A tyrosine on one strand of this target is the most distinctive feature of the site: a broad aromatic side chain with a lysine next to it in sequence and nonpolar residues nearby. The target was 8-oxo-dGTP diphosphatase from Bacillaceae, a member of the Nudix hydrolase family. The binder was a nanobody, numbered here sequentially along the chain.

Target sequence: MYSQTLCFLMKEDKLLMLNRNRAPGRGLWNGVGGKMEEEEDRTQCVIREVEEETGITIDPSEFIYKGIVEWEVEEKYADGMYIYFVCLPDDFHYPTPLKVDEGILEWKRKSWLLEERNPGVGGMIPYYLPNVLQEPSVIRHKFIVHNEQVTRYEYFKMEEQLYKRDQ

Starting binder sequence: QVQLVESGGGLVQAGGSLRLSCAASGSIDNIAMMGWYRQAPGKQREVVATSTDDGDIYYADSVKGRFTISRDNDKNTVDLQMNNLKPEDTADYYCRALLAHPDVPSESYWGQGTQVTVSS

Predicted structure:
């Protein structure tokens, strides 16, 4: 259904963010993720992408499904991603900044990431990240984009039966 | 850093054919859509044809059946085969690459354009 996964890994008051070295979003801080491979389900994808990009192997049971972000761009292109969250132990040792093939990994404070109009993140994160961090319900986030700007944002709680079936 | 280079424009008689090519280069993770747009003098830029990375294709009504878009995801190229050209197809033709990422609503890159002139 959707082509990508994105995962936010948290330790204490910080998220592990990737400053990507390739377009799109080059030079912006993002979660860890990527495109699903053929015959891969969303759970397999998020585990693989986290390990590939960070070197961290996480037990599948530790991934918390947070819902969907979907977008429509100028009525010509539509796609979406599955959002996951992982809460790491307080004593988890992972020194940053760390250069990886995909860019630079660094622990970033939640308070900084959530600042209004933060120029270090893309245009969608300010809308959905608060729910990822605070909302216990699984949420569907819908964006409409024109001229590289978010022009409409809506969100809805998802029925438990629907997202359990998609797991 | 991301650059699009078009080629293949020129002068052609009505009823003739041209093939436009566009290549995207730079540090690119994923191109969600590539396409061709055109702008005639005094007109707004309009979509001609688009191709998504999963193979969805769109054509404007004015070019359906005459133009064919094709995309090579490995080379990040998009071509437009233009057959049975008409004087109203005269325009500057622009390549576009739309890069979409969950965290960035979209990034759009445009070529400098290639002129197509169809004489009667």

That tyrosine is Tyr77. In the starting model the binder's Ala32, Leu98 and Ala100 packed against it. Elsewhere, the binder's CDR1 paired backbone to backbone with the target's Ala23, its Asp53 formed a salt bridge with the target's Lys35, and its long CDR3 supplied most of the remaining contacts. Structures and outcomes here were all computed: the verdicts come from predicted interface scores, not measured affinities, and whether any design really binds is unknown.

## Design 1: A100L/H101F/S106P

All three mutations sat in CDR3. Ala100 had packed on the target's Tyr77, His101 had hydrogen-bonded to Arg20 and packed on Arg20 and Pro24, and Ser106 had packed on Val73. The modelled interface stayed about level, so the parent sequence was kept. Leu100 moved to Val73, Phe101 kept the packing but lost the hydrogen bond, and Pro106 added Val145. Gains and losses probably offset each other.

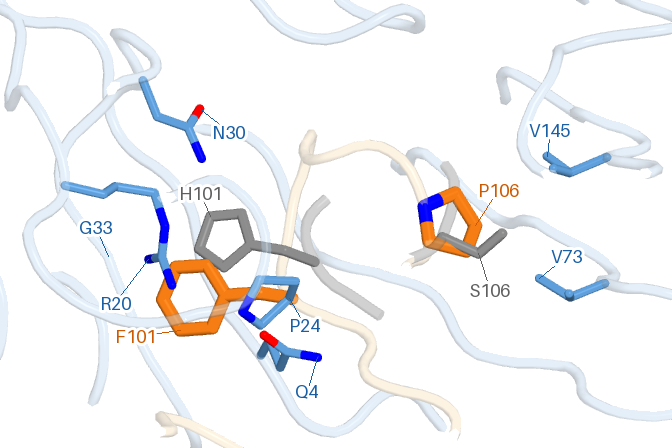
Binder mutations H101F and S106P, with old side chains in gray, new ones in orange and target residues, including Arg20, Pro24 and Val73, in blue. These views use one predicted model apiece and draw its polar contacts as dashes; only those that persist from model to model count as bonds in the text.

## Design 2: D29S

Asp29, in CDR1, had met the target through a backbone-to-backbone hydrogen bond with Ala23. With serine there, the modelled interface neither improved nor deteriorated noticeably, and the parent sequence stood. Ser29 kept that bond, added one from its side chain to the backbone of Ala23, and packed on Arg22. Serine is small and polar, which probably let it fit without disturbing the backbone pairing.

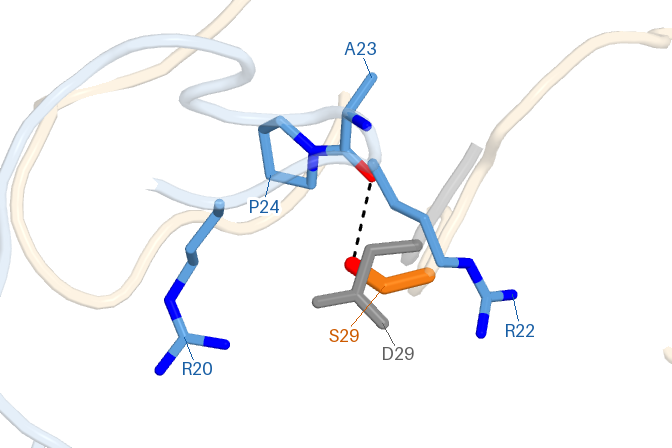
Binder mutation D29S beside the target's Arg20, Arg22, Ala23 and Pro24.

## Design 3: D103G

Asp103, in CDR3, had packed on the target's Asn30 and Ile125. Glycine removed both the charge and the side chain. The modelled interface improved, and D103G was carried into the parent sequence. Gly103 made only light contacts, and the binder's Pro102 now packed on Gly34 but no longer on Met81. Contacts from Ala100 to Tyr77 and Ser108 to Glu148 also disappeared, so the contact list does not explain the gain. One possibility is that a charged side chain had suited the neighborhood of nonpolar Ile125 poorly.

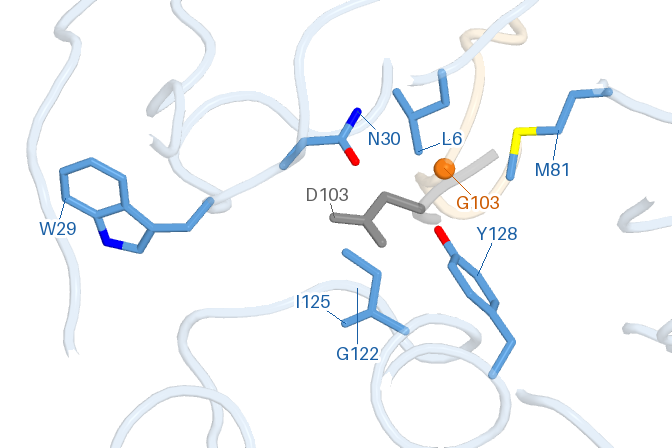
Binder mutation D103G near the target's Asn30, Met81, Ile125 and Tyr128.

## Design 4: D53N/L99I

Asp53, in CDR2, held its salt bridge with the target's Lys35, while Leu99, in CDR3, packed on Ala23 and Pro24. One mutation removed a charge; the other exchanged two nonpolar side chains of equal size. The modelled interface deteriorated sharply, and the parent sequence was retained. The model no longer placed the partners together reliably, so there were no new contacts to read. Asparagine is neutral and cannot form a salt bridge with lysine, which may have contributed, but the two mutations were not separated.

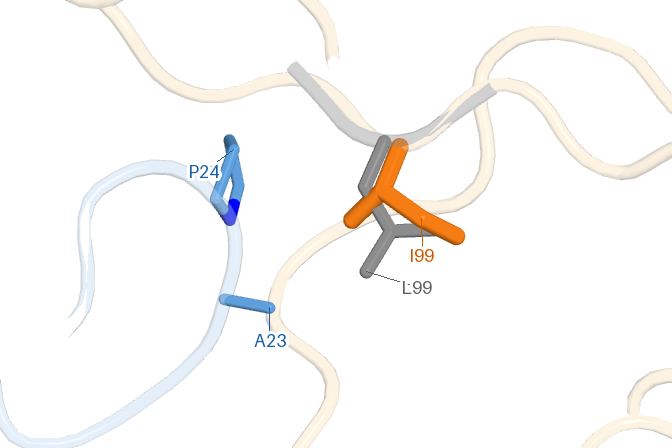
Binder mutation L99I beside the target's Ala23 and Pro24.

## Design 5: A32F

Ala32, in CDR1, packed its small side chain on the target's Tyr77. Phenylalanine offered a much larger aromatic surface. The modelled interface was essentially unchanged, and the parent sequence stayed in place. Phe32 still packed on Tyr77 and reached Ala78 and Asp79 as well. The extra contact area evidently brought no clear predicted benefit, perhaps because some of it faced a charged aspartate.

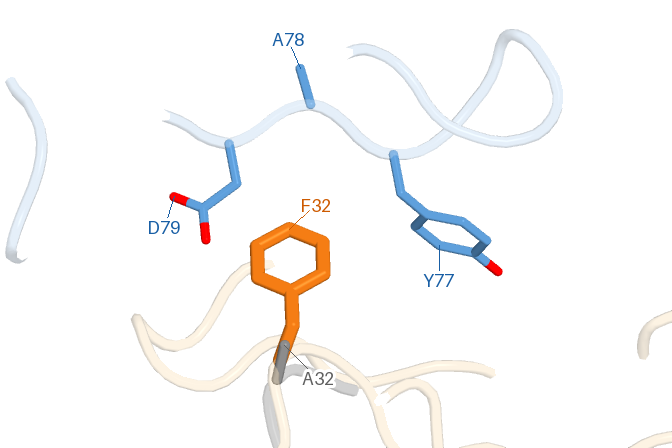
Binder mutation A32F against the target's Tyr77, Ala78 and Asp79.

## Design 6: Y58H/H101F

Tyr58, in CDR2, had no steady contact with the target. His101, in CDR3, again supplied the hydrogen bond to Arg20 and packing on Arg20 and Pro24. This pair made the modelled interface deteriorate, and neither mutation was kept. His58 only grazed Lys76, and Phe101 packed as histidine had but without the hydrogen bond. That lost polar contact is a plausible cause, although Y58H changed at the same time and Design 1 had absorbed the same loss.

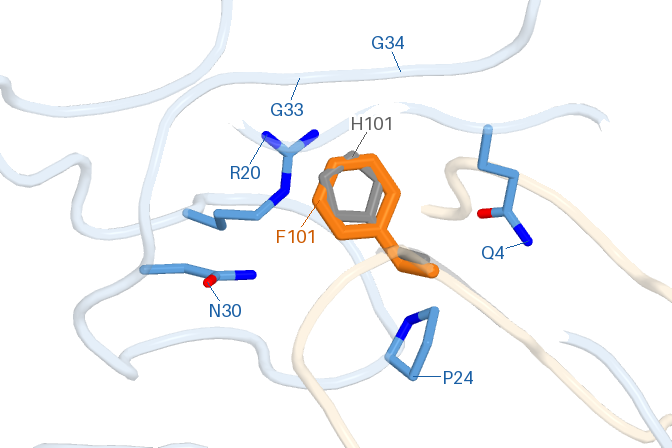
Binder mutation H101F near the target's Arg20, Pro24, Asn30 and Gly34.

## Design 7: I28A/D29F/E107R

Two mutations fell in CDR1 and one in CDR3. Ile28 lightly touched the target's Arg22 and Ala23. Asp29 now formed a salt bridge with Arg20 besides its backbone pairing with Ala23. Glu107 packed on Pro24 and hydrogen-bonded through its side chain to the backbone of Gly25, though its negative charge lay near that of Glu148. The modelled interface deteriorated severely, so the parent sequence remained. No dependable arrangement of the two proteins emerged. Phenylalanine cannot replace aspartate's salt bridge, one likely factor among three inseparable changes.

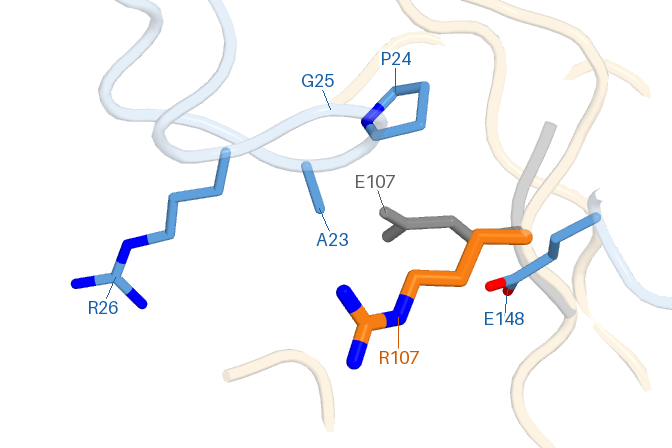
Binder mutation E107R laid onto the earlier pose, near the target's Pro24, Gly25, Arg26 and Glu148.

## Design 8: D53E

Asp53, in CDR2, was still paired with the target's Lys35. Glutamate kept the negative charge on a longer side chain. The modelled interface held steady, and the parent sequence was left as it was. Glu53 formed the same salt bridge, so the retained charge probably accounts for the tolerance.

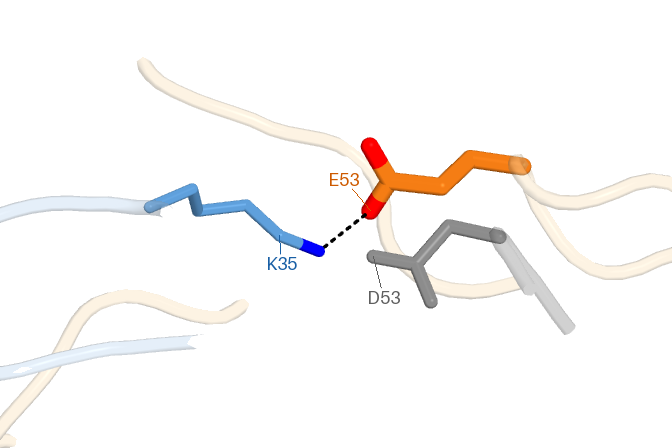
Binder mutation D53E facing the target's Lys35.

## Design 9: G103R

Gly103, the CDR3 residue carried forward from Design 3, lightly touched the target's Leu6, Asn30, Met81, Met124, Ile125 and Tyr128. Arginine brought a long, positively charged side chain to the same spot. The modelled interface deteriorated drastically, and glycine stayed. The predicted complex lost its definition, leaving no contacts to interpret. Too much bulk and charge in a mostly nonpolar setting is the likely reason.

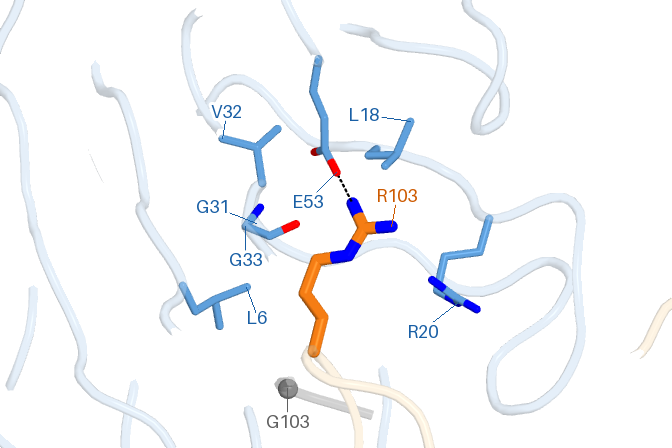
Binder mutation G103R near the target's Leu6, Arg20, Gly33 and Glu53.

## Design 10: S27A/D29L

Ser27 and Asp29, both in CDR1, each made a backbone-to-backbone hydrogen bond with the target's Ala23, and Asp29 added its salt bridge with Arg20. Both mutations replaced polar side chains with nonpolar ones. The modelled interface deteriorated, and the parent sequence was kept. CDR1 could no longer be placed with confidence against the target. Leucine has no charge to offer Arg20, which may have mattered, but S27A cannot be excluded.

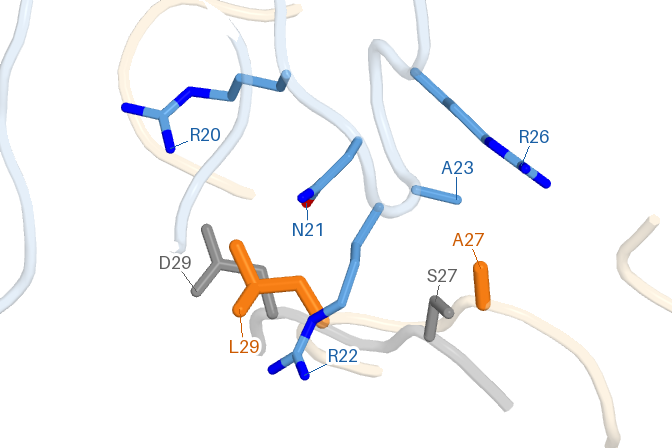
Binder mutations S27A and D29L beside the target's Arg20, Arg22 and Ala23.

## Design 11: R96W

Arg96, in CDR3, formed a salt bridge with the target's Glu74. Tryptophan traded that charge for a large aromatic ring. The modelled interface showed no real change, and arginine stayed in the parent sequence. Trp96 found no steady partner, and the binder's Pro102 lost its packing on Leu6. The salt bridge with Glu74 therefore appears to have contributed little to the prediction.

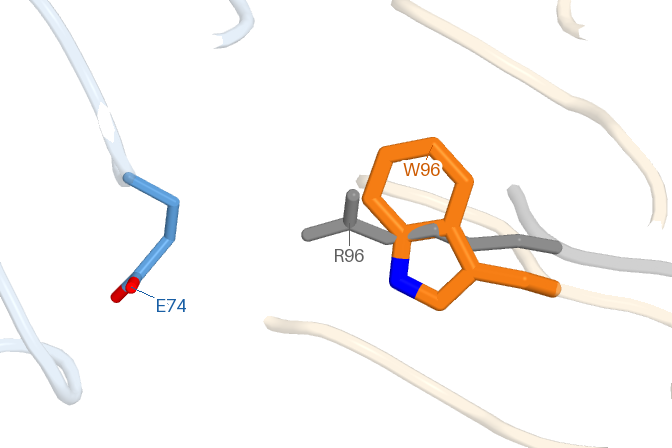
Binder mutation R96W near the target's Glu74.

## Design 12: M33I/A100M/S108T

Met33, in CDR1, and Ser108, in CDR3, had no steady contact with the target, while Ala100, in CDR3, lightly touched Pro24 and Tyr77. The modelled interface improved, and all three mutations joined D103G in the parent sequence. Ile33 packed on Tyr77, Met100 packed on Asp79, and Pro102 regained Met81; Thr108 remained without a steady contact. Added nonpolar contact at Tyr77 may have helped, but no variant isolated any of the three.

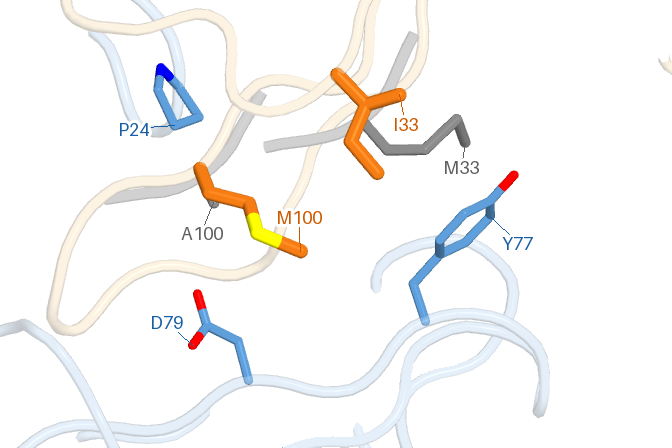
Binder mutations A100M and M33I around the target's Pro24, Tyr77 and Asp79.

## Design 13: P105R

Pro105, in CDR3, brushed the target's Pro24, Met124 and Val145. Arginine was longer and charged. The modelled interface came out nearly level, and proline was retained. Arg105 packed on Leu28. Meanwhile the binder's Asp53 gave up its salt bridge with Lys35 for a hydrogen bond to, and packing on, Tyr77. Such exchanges may explain the balance, and they suggest that the Lys35 salt bridge was not indispensable.

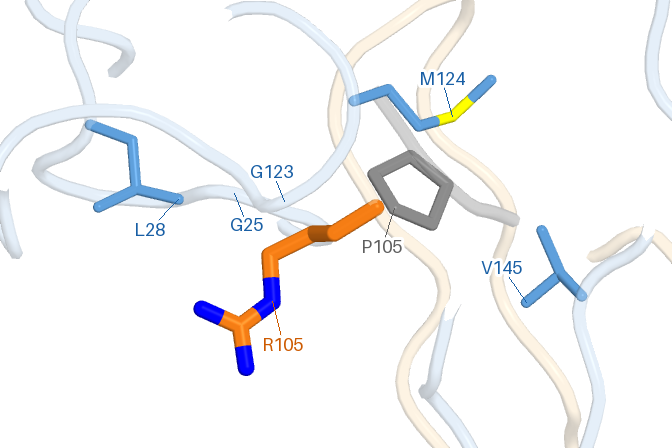
Binder mutation P105R near the target's Leu28, Gly123, Met124 and Val145.

## Design 14: H101F

Here the CDR3 mutation came alone. His101 hydrogen-bonded to the target's Arg20 and packed on Arg20 and Pro24. The modelled interface deteriorated, and histidine was kept. Phe101 preserved the packing but not the hydrogen bond. New contacts from Asn30 to Lys35 and Arg96 to Glu74 did not rescue the design. Losing a polar partner for Arg20 is the likeliest reason, at least in this parent sequence.

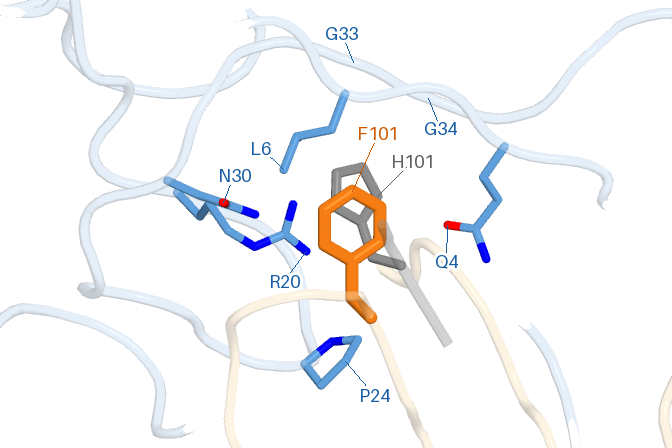
Binder mutation H101F beside the target's Arg20, Pro24, Asn30 and Gly34.

## Design 15: V104T

Val104, in CDR3, packed on the target's Pro24 and Gly25. Threonine is similar in size but more polar. The modelled interface deteriorated, and valine stayed. Thr104 kept Gly25 but lost Pro24. A polar group probably suited the nonpolar proline less well. The salt bridge between the binder's Arg96 and Glu74 returned here too, without offsetting the loss.

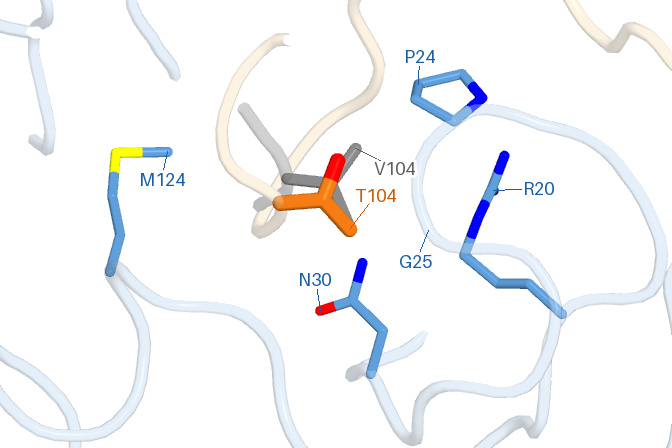
Binder mutation V104T near the target's Pro24, Gly25 and Met124.

## Design 16: D29Y/R96L/Y109L

Asp29, in CDR1, had its salt bridge with the target's Arg20, packing on Arg22 and backbone pairing with Ala23. In CDR3, Arg96 lightly touched Tyr77, and Tyr109 lightly touched Ala23. The modelled interface deteriorated badly, and the parent sequence survived intact. Tyr29 kept the packing and backbone pairing but not the salt bridge; Leu96 still grazed Tyr77, and Leu109 lost steady contact. The missing charge at position 29 may have contributed, but the three mutations cannot be untangled.

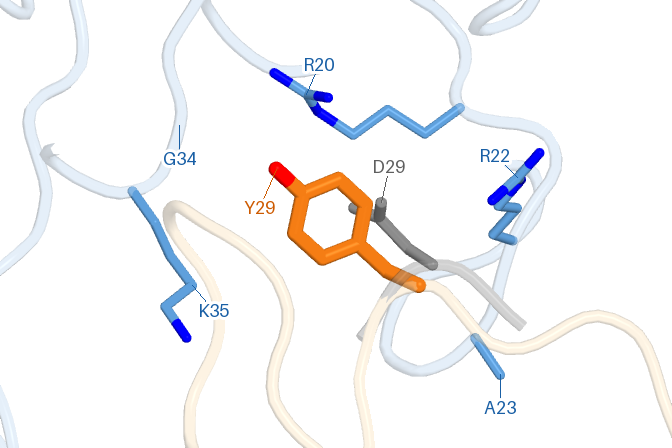
Binder mutation D29Y near the target's Arg20, Arg22, Ala23 and Lys35.

## Design 17: A32V/P102L

Ala32, in CDR1, no longer had a steady contact. Pro102, in CDR3, packed on the target's Gln4, Leu6, Gly34 and Met81, with a backbone hydrogen bond to Asn30. The modelled interface improved greatly, and both mutations entered the parent sequence. Val32 packed on Tyr77. Leu102 gave up Met81 but added Arg20 and Gly33, and its backbone now bonded to both Gln4 and Asn30. Larger nonpolar side chains at both positions probably helped, though their shares are unknown.

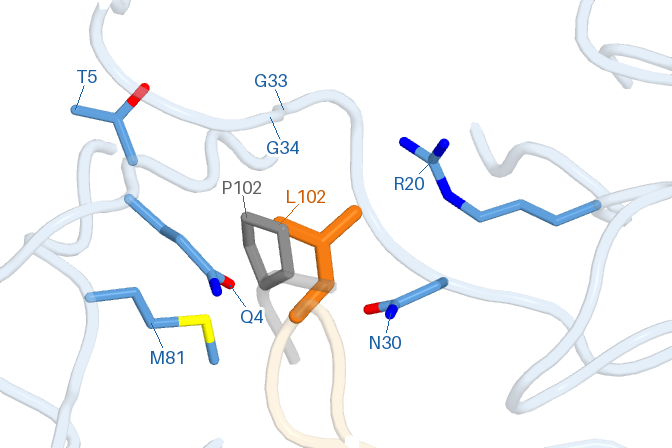
Binder mutation P102L among the target's Gln4, Arg20, Asn30, Gly33 and Met81.

## The final sequence and its lessons

Design 17 was the overall best, with a modelled interface far better than the starting one. It carried A32V, M33I, A100M, P102L, D103G and S108T.

Final binder sequence: QVQLVESGGGLVQAGGSLRLSCAASGSIDNIVIMGWYRQAPGKQREVVATSTDDGDIYYADSVKGRFTISRDNDKNTVDLQMNNLKPEDTADYYCRALLMHLGVPSETYWGQGTQVTVSS

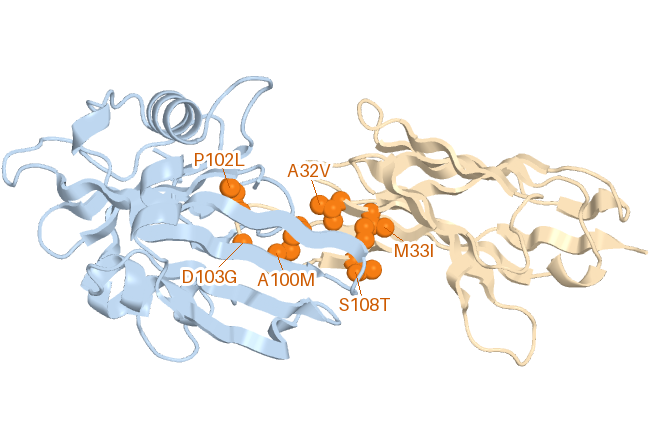
The whole final complex, with the target in pale blue, the binder in pale orange and side chains changed from the start shown as orange spheres.

The predictions favor a binder whose CDR3 carries most of the interface. At position 102 they favor leucine, packed among Gln4, Leu6, Arg20 and the glycines Gly33 and Gly34, though it arrived together with A32V. Position 103 favors glycine; arginine there is best avoided. Position 101 favors histidine, which can pack on Pro24 and offer Arg20 a polar partner, although one combination tolerated phenylalanine. Position 104 favors a nonpolar valine against Pro24.

In CDR1, nonpolar side chains at 32 and 33 suit Tyr77, but sheer size is no guarantee, as A32F showed. Position 29 favors a small polar or acidic residue near Arg20, Arg22 and Ala23. Large nonpolar or aromatic replacements there all accompanied losses, always alongside other mutations.

Position 53 accepts either acid, while the neutral asparagine failed only in company with L99I. Positions 96 and 105 look more forgiving. Leu99 and Glu107 make contacts worth preserving, but their own contributions were never isolated.